Target, the ferredoxin subunit of the biphenyl dioxygenase system: MKFTRVCDRRDVPEGEALKVESGGTSVAIFNVDGELFATQDRCTHGDWSLSDGGYLEGDVVECSLHMGKFCVRTGKVKSPPPCEALKIFPIRIEDNDVLVDFEAGYLAP

Starting antibody Fv: VH: QITLKESGPTLVKPTQTLTLTCTFSGFSSDTSGLFLSWIRQPPGKALEWLASIDRRNKPHYNPSLKSRLTVTKDTSKNQVVLTMTNMDPVDTATYYCAREIKGVFDYWGQGTLVTVSS VL: DIQMTQSPSSLSTSVGDRVTITCRASQDIRELAAWYQQKPGKAPKLLIYDADSLQSGVASRFSGSGSGTDFTFTISSLQPEDVATYFCQQYYSQPLTFGQGTKLEIK

A model of the two together, with the target as the first chain:
């Protein structure tokens, strides 16, 4: 496990998202009701940033380019056109520091 | 009936700023997956996407031109405005406003030819 | 940026002939290709989206196929009103990019 500090928890207000990067890997951090979740930043259907170009409503992010929807908790597809889930990433909060393991992206079971 | 219409100057001098307005009707700009977009076509050449603005008024720009472009939307007037700075004769083109749905352009304005010449 | 390369750049053929135009993407774009018709002095008109889906109101003689990097546009039987320039477009990612066009003429 290799956790990297990426931001302060206050950098991701509720209902918002933040892109973080390390070693060529981009991760989107979403705040849902005070809880942080981390997914791959790029939509699996088209090459589109979910943090910069998505709409978060509850725990579902919509890709604005092609209207695909994903659960940010699990990365699972909620509506077409995507057919592939997002990778999710381990995330921790230590005091106010947000840490992500960029090397441990995985597909939820 | 969906319509889009471009308006603005047809002649500008080099270094001037171009401002074009697209007035649209027949649809809501607050539709999922909808962008309003600017595309240009130099005479006899390929179409070039310039910018899009999404339903929450977030602009997206062609990276090759990003420093020169600003797009804004006034939802109350059903208008999208493109501003392009430091015009040059190579920017002579027909400028189109188009509705973009899921990345494709299903309705286009008639276009306006903008000539950049001293 | 994703480049879309069309072939041929122009072609001249007879009424009733089958017309085939190809487009190659510089990388895998899935099925995210569209085809447009543009007549002189007019805006483009969307014909095909998602590689093979016919836009509403478009004649059935127009069709498309392909996925990945190789895409084909076909007019099954050329009509006089089909004289135009035809363009492909990718929408896998921004910047959205177009092919350089194929000018179609009747002999």
């Amino acid at each position: 496990m290799k956790f990297t500090r990426v931001c302060d928890r206050r950098d991701v207000p509720e209902g918002e998202a933040l892109k973080v990067e390390s070693g060529g890997t981009s991760v989107a951090i979403f705040n849902v009701d005070g809880e942080l979740f981390a997914t791959q930043d790029r939509c699996t259907h088209g090459d589109w940033s979910l943090s910069d170009g998505g709409y978060l409503e509850g725990d579902v992010v919509e890709c604005s380019l092609h209207m695909g929807k994903f659960c940010v908790r699990t990365g699972k597809v909620k509506s077409p056109p995507p057919c592939e889930a997002l990778k999710i990433f381990p995330i921790r909060i230590e005091d106010n520091d947000v840490l992500v393991d960029f090397e441990a992206g995985y597909l939820a079971p | 009936q969906i319509t889009l219409k471009e308006s603005g100057p047809t002649l500008v001098k080099p270094t001037q700023t171009l401002t074009l307005t697209c007035t649209f009707s027949g649809f809501s700009s607050d539709t999922s997956g909808l962008f309003l977009s600017w595309i240009r076509q130099p005479p006899g050449k390929a179409l070039e996407w310039l910018a899009s603005i999404d339903r929450r008024n977030k602009p997206h720009y062609n990276p090759s031109l990003k420093s020169r472009l600003t797009v804004t939307k006034d939802t109350s007037k059903n208008q999208v405005v493109l501003t392009m700075t430091n015009m040059d004769p190579v920017d002579t083109a027909t400028y189109y406003c188009a509705r973009e749905i899921k990345g494709v352009f299903d309705y286009w304005g008639q276009g306006t030819l903008v000539t950049v010449s001293s | 940026d994703i480049q879309m390369t069309q072939s041929p750049s122009s072609l001249s053929t007879s009424v009733g002939d089958r017309v085939t135009i190809t487009c190659r993407a510089s990388q895998d774009i899935r099925e995210l290709a569209a085809w447009y018709q543009q007549k002189p002095g007019k805006a483009p008109k969307l014909l095909i989206y998602d590689a093979d889906s016919l836009q509403s109101g478009v004649a059935s003689r127009f069709s498309g196929s392909g996925s990945g990097t190789d895409f084909t546009f076909t007019i099954s039987s050329l009509q006089p009103e089909d004289v135009a320039t035809y363009f492909c477009q990718q929408y896998y990612s921004q910047p959205l990019t177009f092919g350089q066009g194929t000018k179609l003429e009747i002999k």

The site consisted mainly of loops (Thr44 to Trp48, Asp52, Gly53, Ser64 to His66 and Glu84), with Tyr55, Glu62 and Met67 contributed by strands. Target residues are written without a prefix, while binder residues carry H: (heavy) or L: (light) and are numbered sequentially along each chain. In the starting model, the heavy chain faced Tyr55 and its surroundings, the light chain followed the loop containing His45, and both met Trp48. All structures and outcomes were computed, not measured.

The first variant combined L:L32R with L:Y92L and was predicted to bind more weakly than the starting design. Originally, L:Leu32 rested against His45, while L:Tyr92 covered Gly46 and Asp47 and formed a backbone-to-backbone hydrogen bond with Asp47. The edited Fv could not be placed reliably, so its contacts were unknown, and neither edit could be singled out.

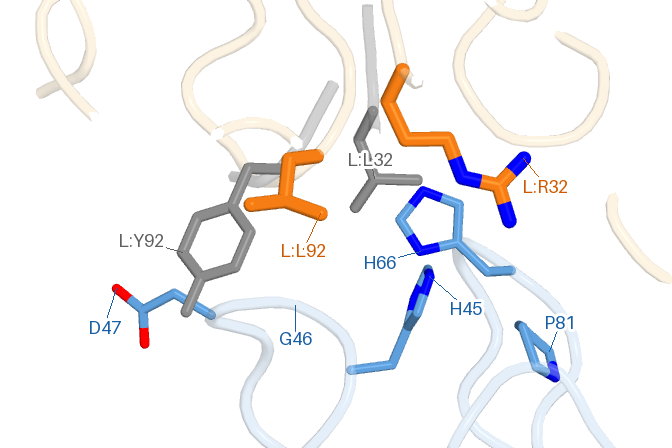
L:Y92L and L:L32R are shown with His45, Gly46, Asp47 and His66, with old side chains in gray, new ones in orange and target residues in blue. Each close-up shows one of several predicted models, with close polar atoms joined by dashes; the text follows the consensus of the predictions, so the two can differ.

Pairing H:R55S with L:R30K also gave a predicted loss. H:Arg55 had lain against Tyr55 and formed a salt bridge with Glu62; L:Arg30 had paired with Glu84 and hydrogen-bonded to the backbone of Thr44 and His45. Serine lacks arginine's reach and charge, and lysine lacks its branched hydrogen-bonding group, but the model was too uncertain to show whether either difference mattered.

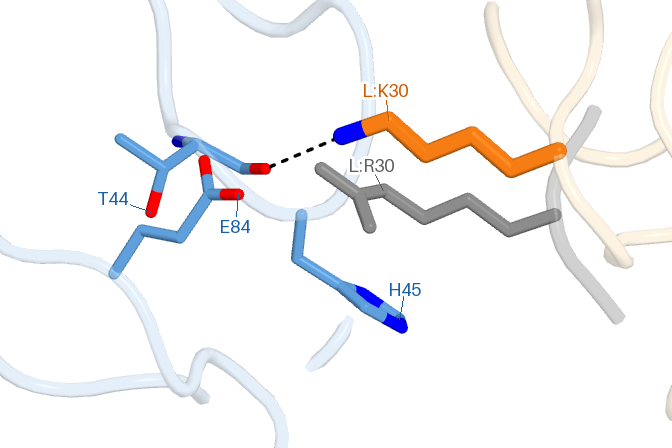
L:R30K is shown with Thr44, His45 and Glu84.

H:E100L, in CDR-H3, was predicted to bind more tightly and became the best design so far. The glutamate had only grazed Leu65, and the leucine made no consistent target contact, so direct contacts did not explain the gain. Removing a charge near a hydrophobic residue may have helped. Elsewhere, H:His60 shifted from Trp48 to Asp52, and H:Asp54 lost its hydrogen bond to Tyr55.

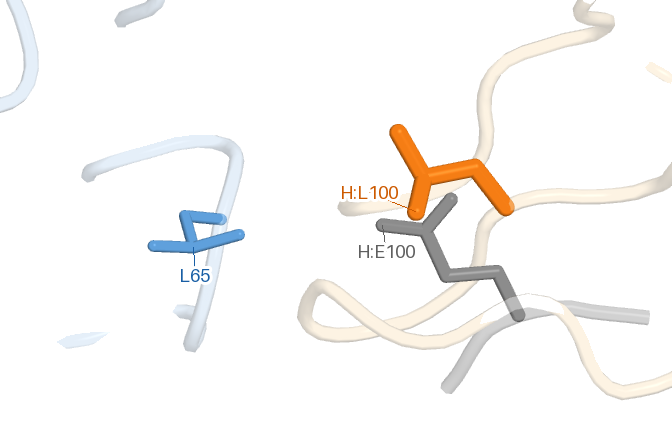
H:E100L is shown with Leu65.

On that background, L:L96F was predicted to be neutral and was not retained. Leucine touched Trp48, whereas phenylalanine reached Leu65 as well. H:Asp54 regained its bond to Tyr55, H:Arg56 paired with Glu57 and H:His60 returned to Trp48, while H:Lys58 lost a hydrogen bond to the Ser51 backbone. Together these changes brought no clear advantage.

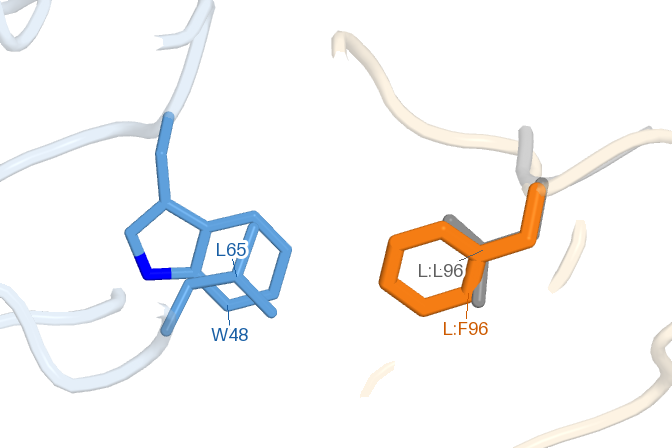
L:L96F is shown with Trp48 and Leu65.

L:Y91H together with L:L96F was favored by the calculation, and both edits were carried forward. L:Tyr91 had made a backbone hydrogen bond to Trp48 in the best design so far; histidine instead bonded to His66 through both backbone and side chain. L:Phe96 again met Trp48 and Leu65. Because L:L96F alone had been neutral, the polar link to His66 was a plausible source of the gain, although it may have depended on the phenylalanine.

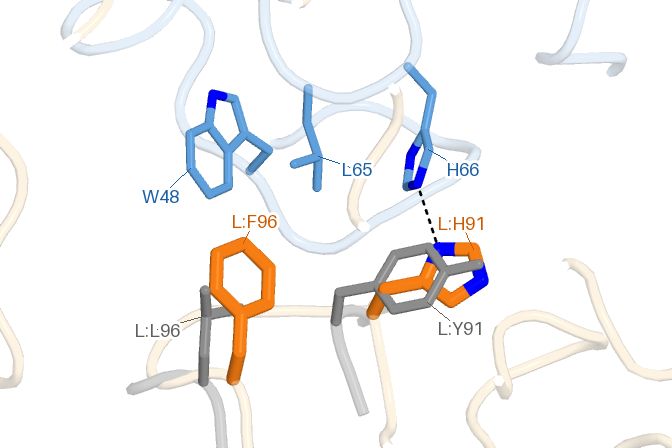
L:Y91H and L:L96F are shown with Trp48, Leu65 and His66.

L:S93Y scored below the best design so far. Both serine and tyrosine lay against Asp47, so the ring found no new partner, although H:Phe35 gained contact with Leu65. The contacts left the loss unexplained; the larger side chain may have fitted poorly beside this loop.

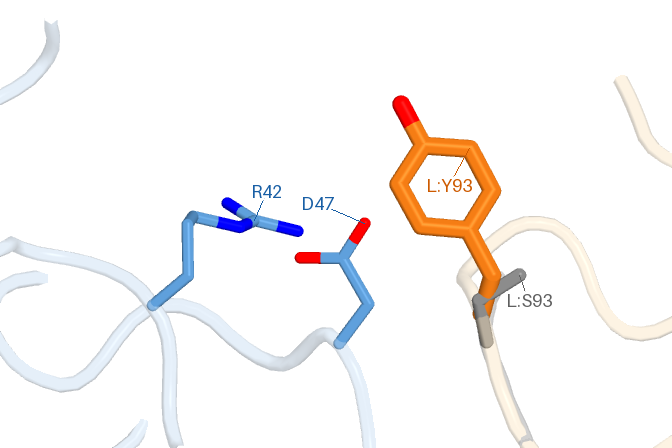
L:S93Y is shown with Arg42 and Asp47.

The combination of L:L32Y and L:Y92H produced a large predicted loss. L:Leu32 had been seated against His45 and His66, and L:Tyr92 against Gly46 and Asp47. No dependable binding arrangement emerged for the variant. Crowding near the target histidines or poorer coverage of the loop was conceivable, but the two could not be distinguished.

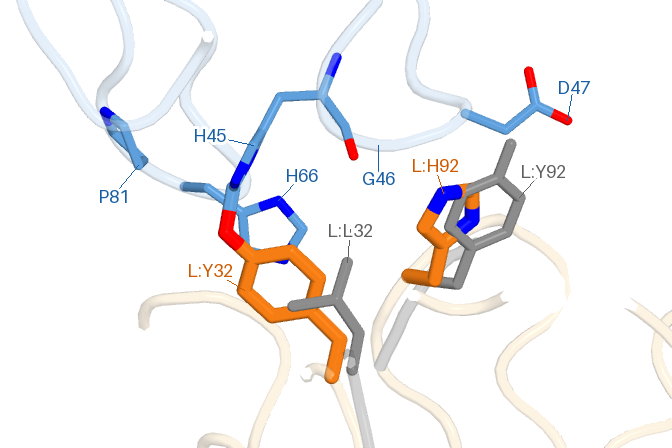
L:Y92H and L:L32Y are shown with His45, Gly46, Asp47 and His66.

A variant carrying H:D54V and L:Y92K was predicted to bind far more weakly. H:Asp54 had both touched and hydrogen-bonded to Tyr55, and a valine side chain cannot form such a bond. Lysine replaced the flat ring over Gly46 and Asp47 with a flexible, charged chain. Any attraction to Asp47 was apparently insufficient, although the complex was too uncertain to reveal new contacts or the responsible edit.

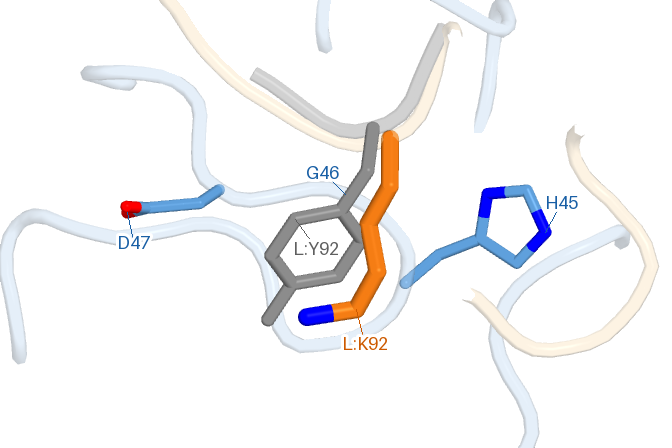
L:Y92K is shown with His45, Gly46 and Asp47.

H:F35Y, in CDR-H1, was predicted to be deleterious. Tyrosine preserved the phenylalanine's packing against Trp48 and Ser64 and added hydrogen bonds to the backbone and side chain of Ser64. The contacts alone therefore did not account for the result. One possibility was that the new bonds failed to repay the cost of removing water from the hydroxyl.

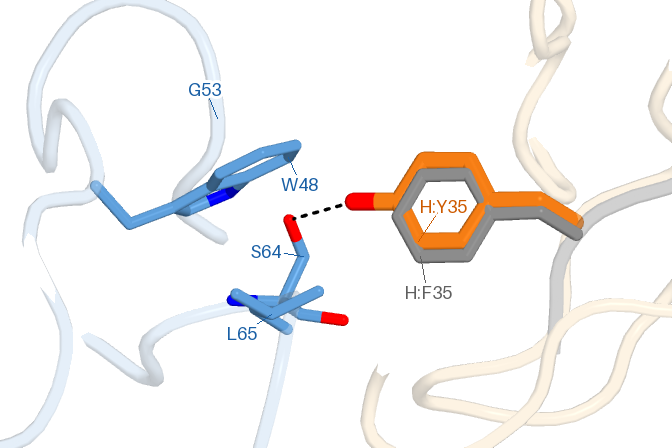
H:F35Y is shown with Trp48, Gly53, Ser64 and Leu65.

The calculation also disfavored L:S93E. Where the small, neutral serine had touched Asp47, glutamate brought a negative charge close to the target's carboxylate, making repulsion a likely cause. Taken with the tyrosine result, this suggested that the position suited a compact, uncharged residue.

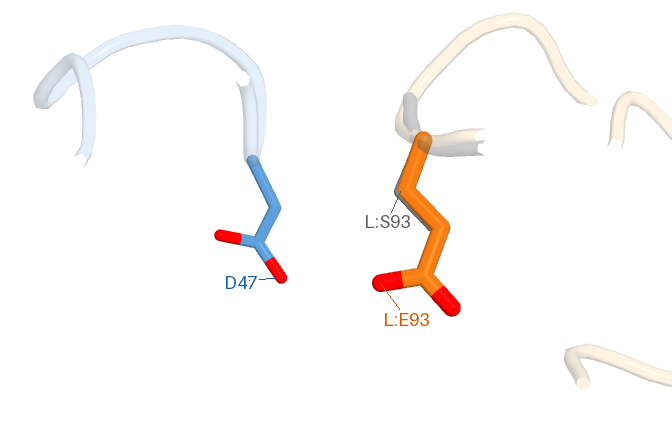
L:S93E is shown with Asp47.

H:R55W, in CDR-H2, gave a predicted gain and was retained. In the best design so far, arginine had touched Tyr55 without the Glu62 salt bridge seen at the start. Tryptophan kept the Tyr55 contact and extended to Ser64 and Met67, while H:Lys102 lost contact with Met67. The broad indole ring probably suited this partly hydrophobic surface better than an unpaired charge did.

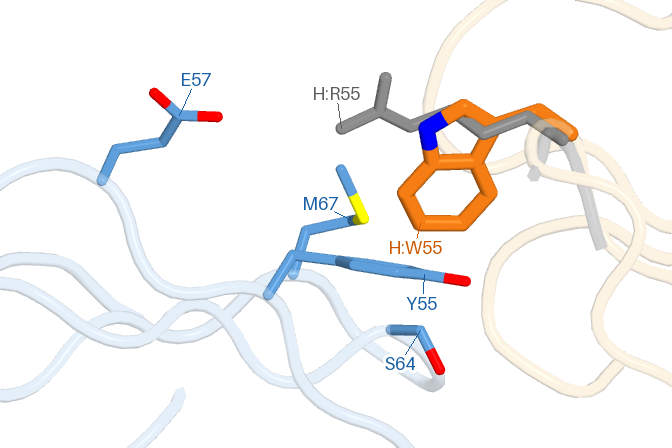
H:R55W is shown with Tyr55, Glu57, Ser64 and Met67.

With H:K102G, the Fv was predicted to bind more weakly. The backbone hydrogen bond from this CDR-H3 position to His66 survived, but the lysine's packing against His66 disappeared, as did the backbone bond from L:His91 to the same residue. The side chain may have helped hold His66 between the two antibody chains, and glycine may also have loosened the loop.

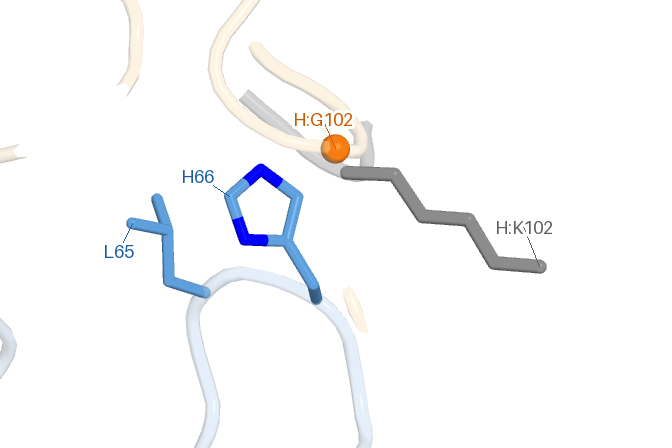
H:K102G is shown with Leu65 and His66.

The reversion L:H91Y, combined with L:Q94A, was disfavored by the calculation. Tyrosine rested against His66 without the histidine's hydrogen bonds. Alanine only brushed Asp47 and Trp48, whereas glutamine had packed against Trp48, and H:Arg56 lost its salt bridge with Glu57. This variant alone could not separate the two edits.

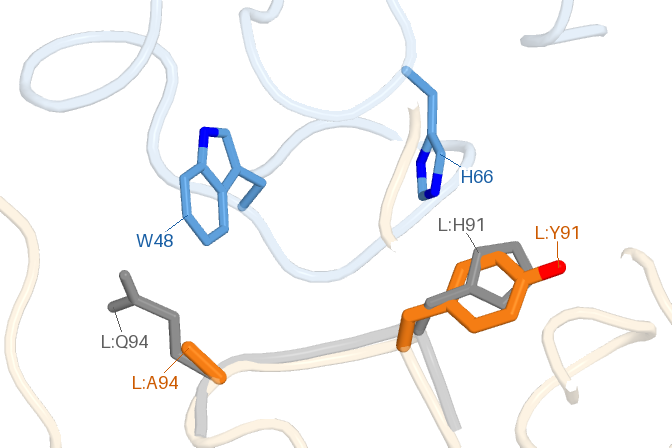
L:H91Y and L:Q94A are shown with Trp48 and His66.

L:E31L, in CDR-L1, scored about level with the best design so far and was not kept. The glutamate's hydrogen bond to His45 was lost, and leucine found no lasting partner. Neighboring L:Arg30 gave up its packing against His45 but recovered its salt bridge with Glu84, which may have offset those losses.

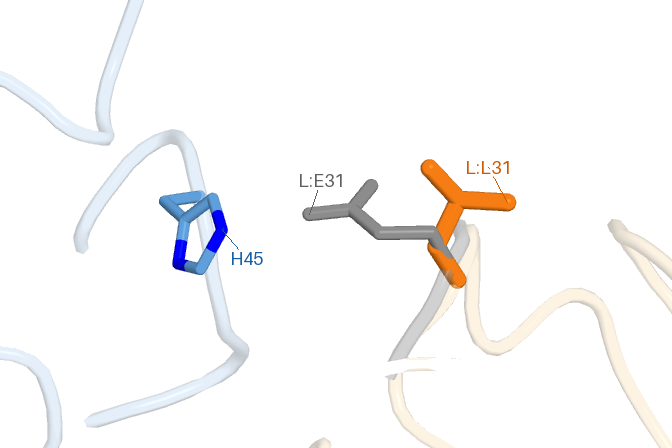
L:E31L is shown with His45.

L:Q94A on its own was predicted to be beneficial and was adopted. Alanine lay against Trp48, as glutamine had, so the contacts offered no clear explanation. A methyl group may have met the indole without the cost of confining a flexible, polar side chain. The result also implicated L:H91Y in the earlier loss of the paired edits.

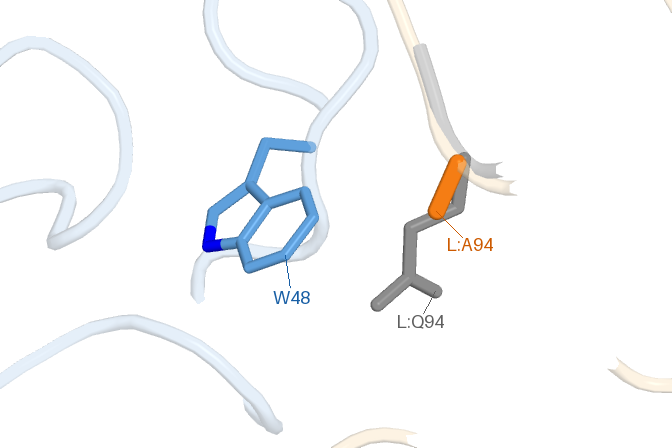
L:Q94A is shown with Trp48.

The best design overall carried H:R55W, H:E100L, L:Y91H, L:Q94A and L:L96F. It was predicted to bind far more tightly than the starting Fv, and its interface was modelled with confidence.

Final design: VH: QITLKESGPTLVKPTQTLTLTCTFSGFSSDTSGLFLSWIRQPPGKALEWLASIDWRNKPHYNPSLKSRLTVTKDTSKNQVVLTMTNMDPVDTATYYCARLIKGVFDYWGQGTLVTVSS VL: DIQMTQSPSSLSTSVGDRVTITCRASQDIRELAAWYQQKPGKAPKLLIYDADSLQSGVASRFSGSGSGTDFTFTISSLQPEDVATYFCQQHYSAPFTFGQGTKLEIK

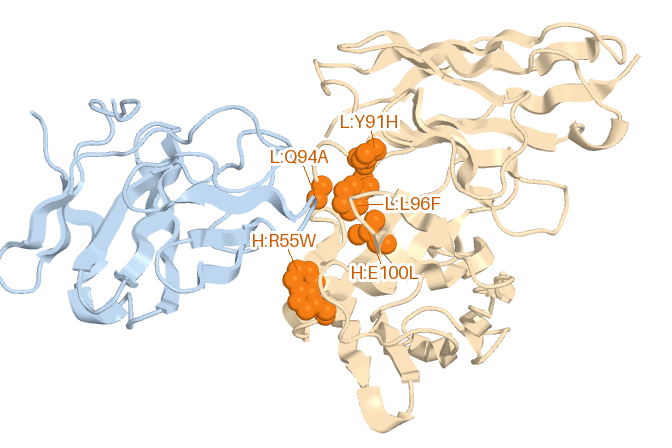
The whole final complex is shown with the target in pale blue, the binder in pale orange and side chains that differ from the start as orange spheres.

Overall, the predictions favored nonpolar packing on the target's hydrophobic residues together with specific hydrogen bonds to its loops. Around Tyr55, Ser64 and Met67, they preferred a broad aromatic residue, H:Trp55, beside the hydrogen-bonding H:Asp54. Around Trp48 and Leu65, they favored a ring without a hydroxyl at H:35, a small side chain at L:94 and leucine over glutamate at H:100; L:Phe96 was accommodated but was neutral alone. His66 was best served by hydrogen bonds from L:His91 and packing from H:Lys102.

The predictions argued against a bulky or acidic residue at L:93 beside Asp47, tyrosine at H:35 and glycine at H:102. They also supported keeping the basic L:Arg30, aliphatic L:Leu32 and aromatic L:Tyr92 along the loop from Thr44 to Asp47. Every variant that altered one of these three, or H:Asp54, was disfavored, although each was changed only alongside another edit, so their individual importance remained uncertain.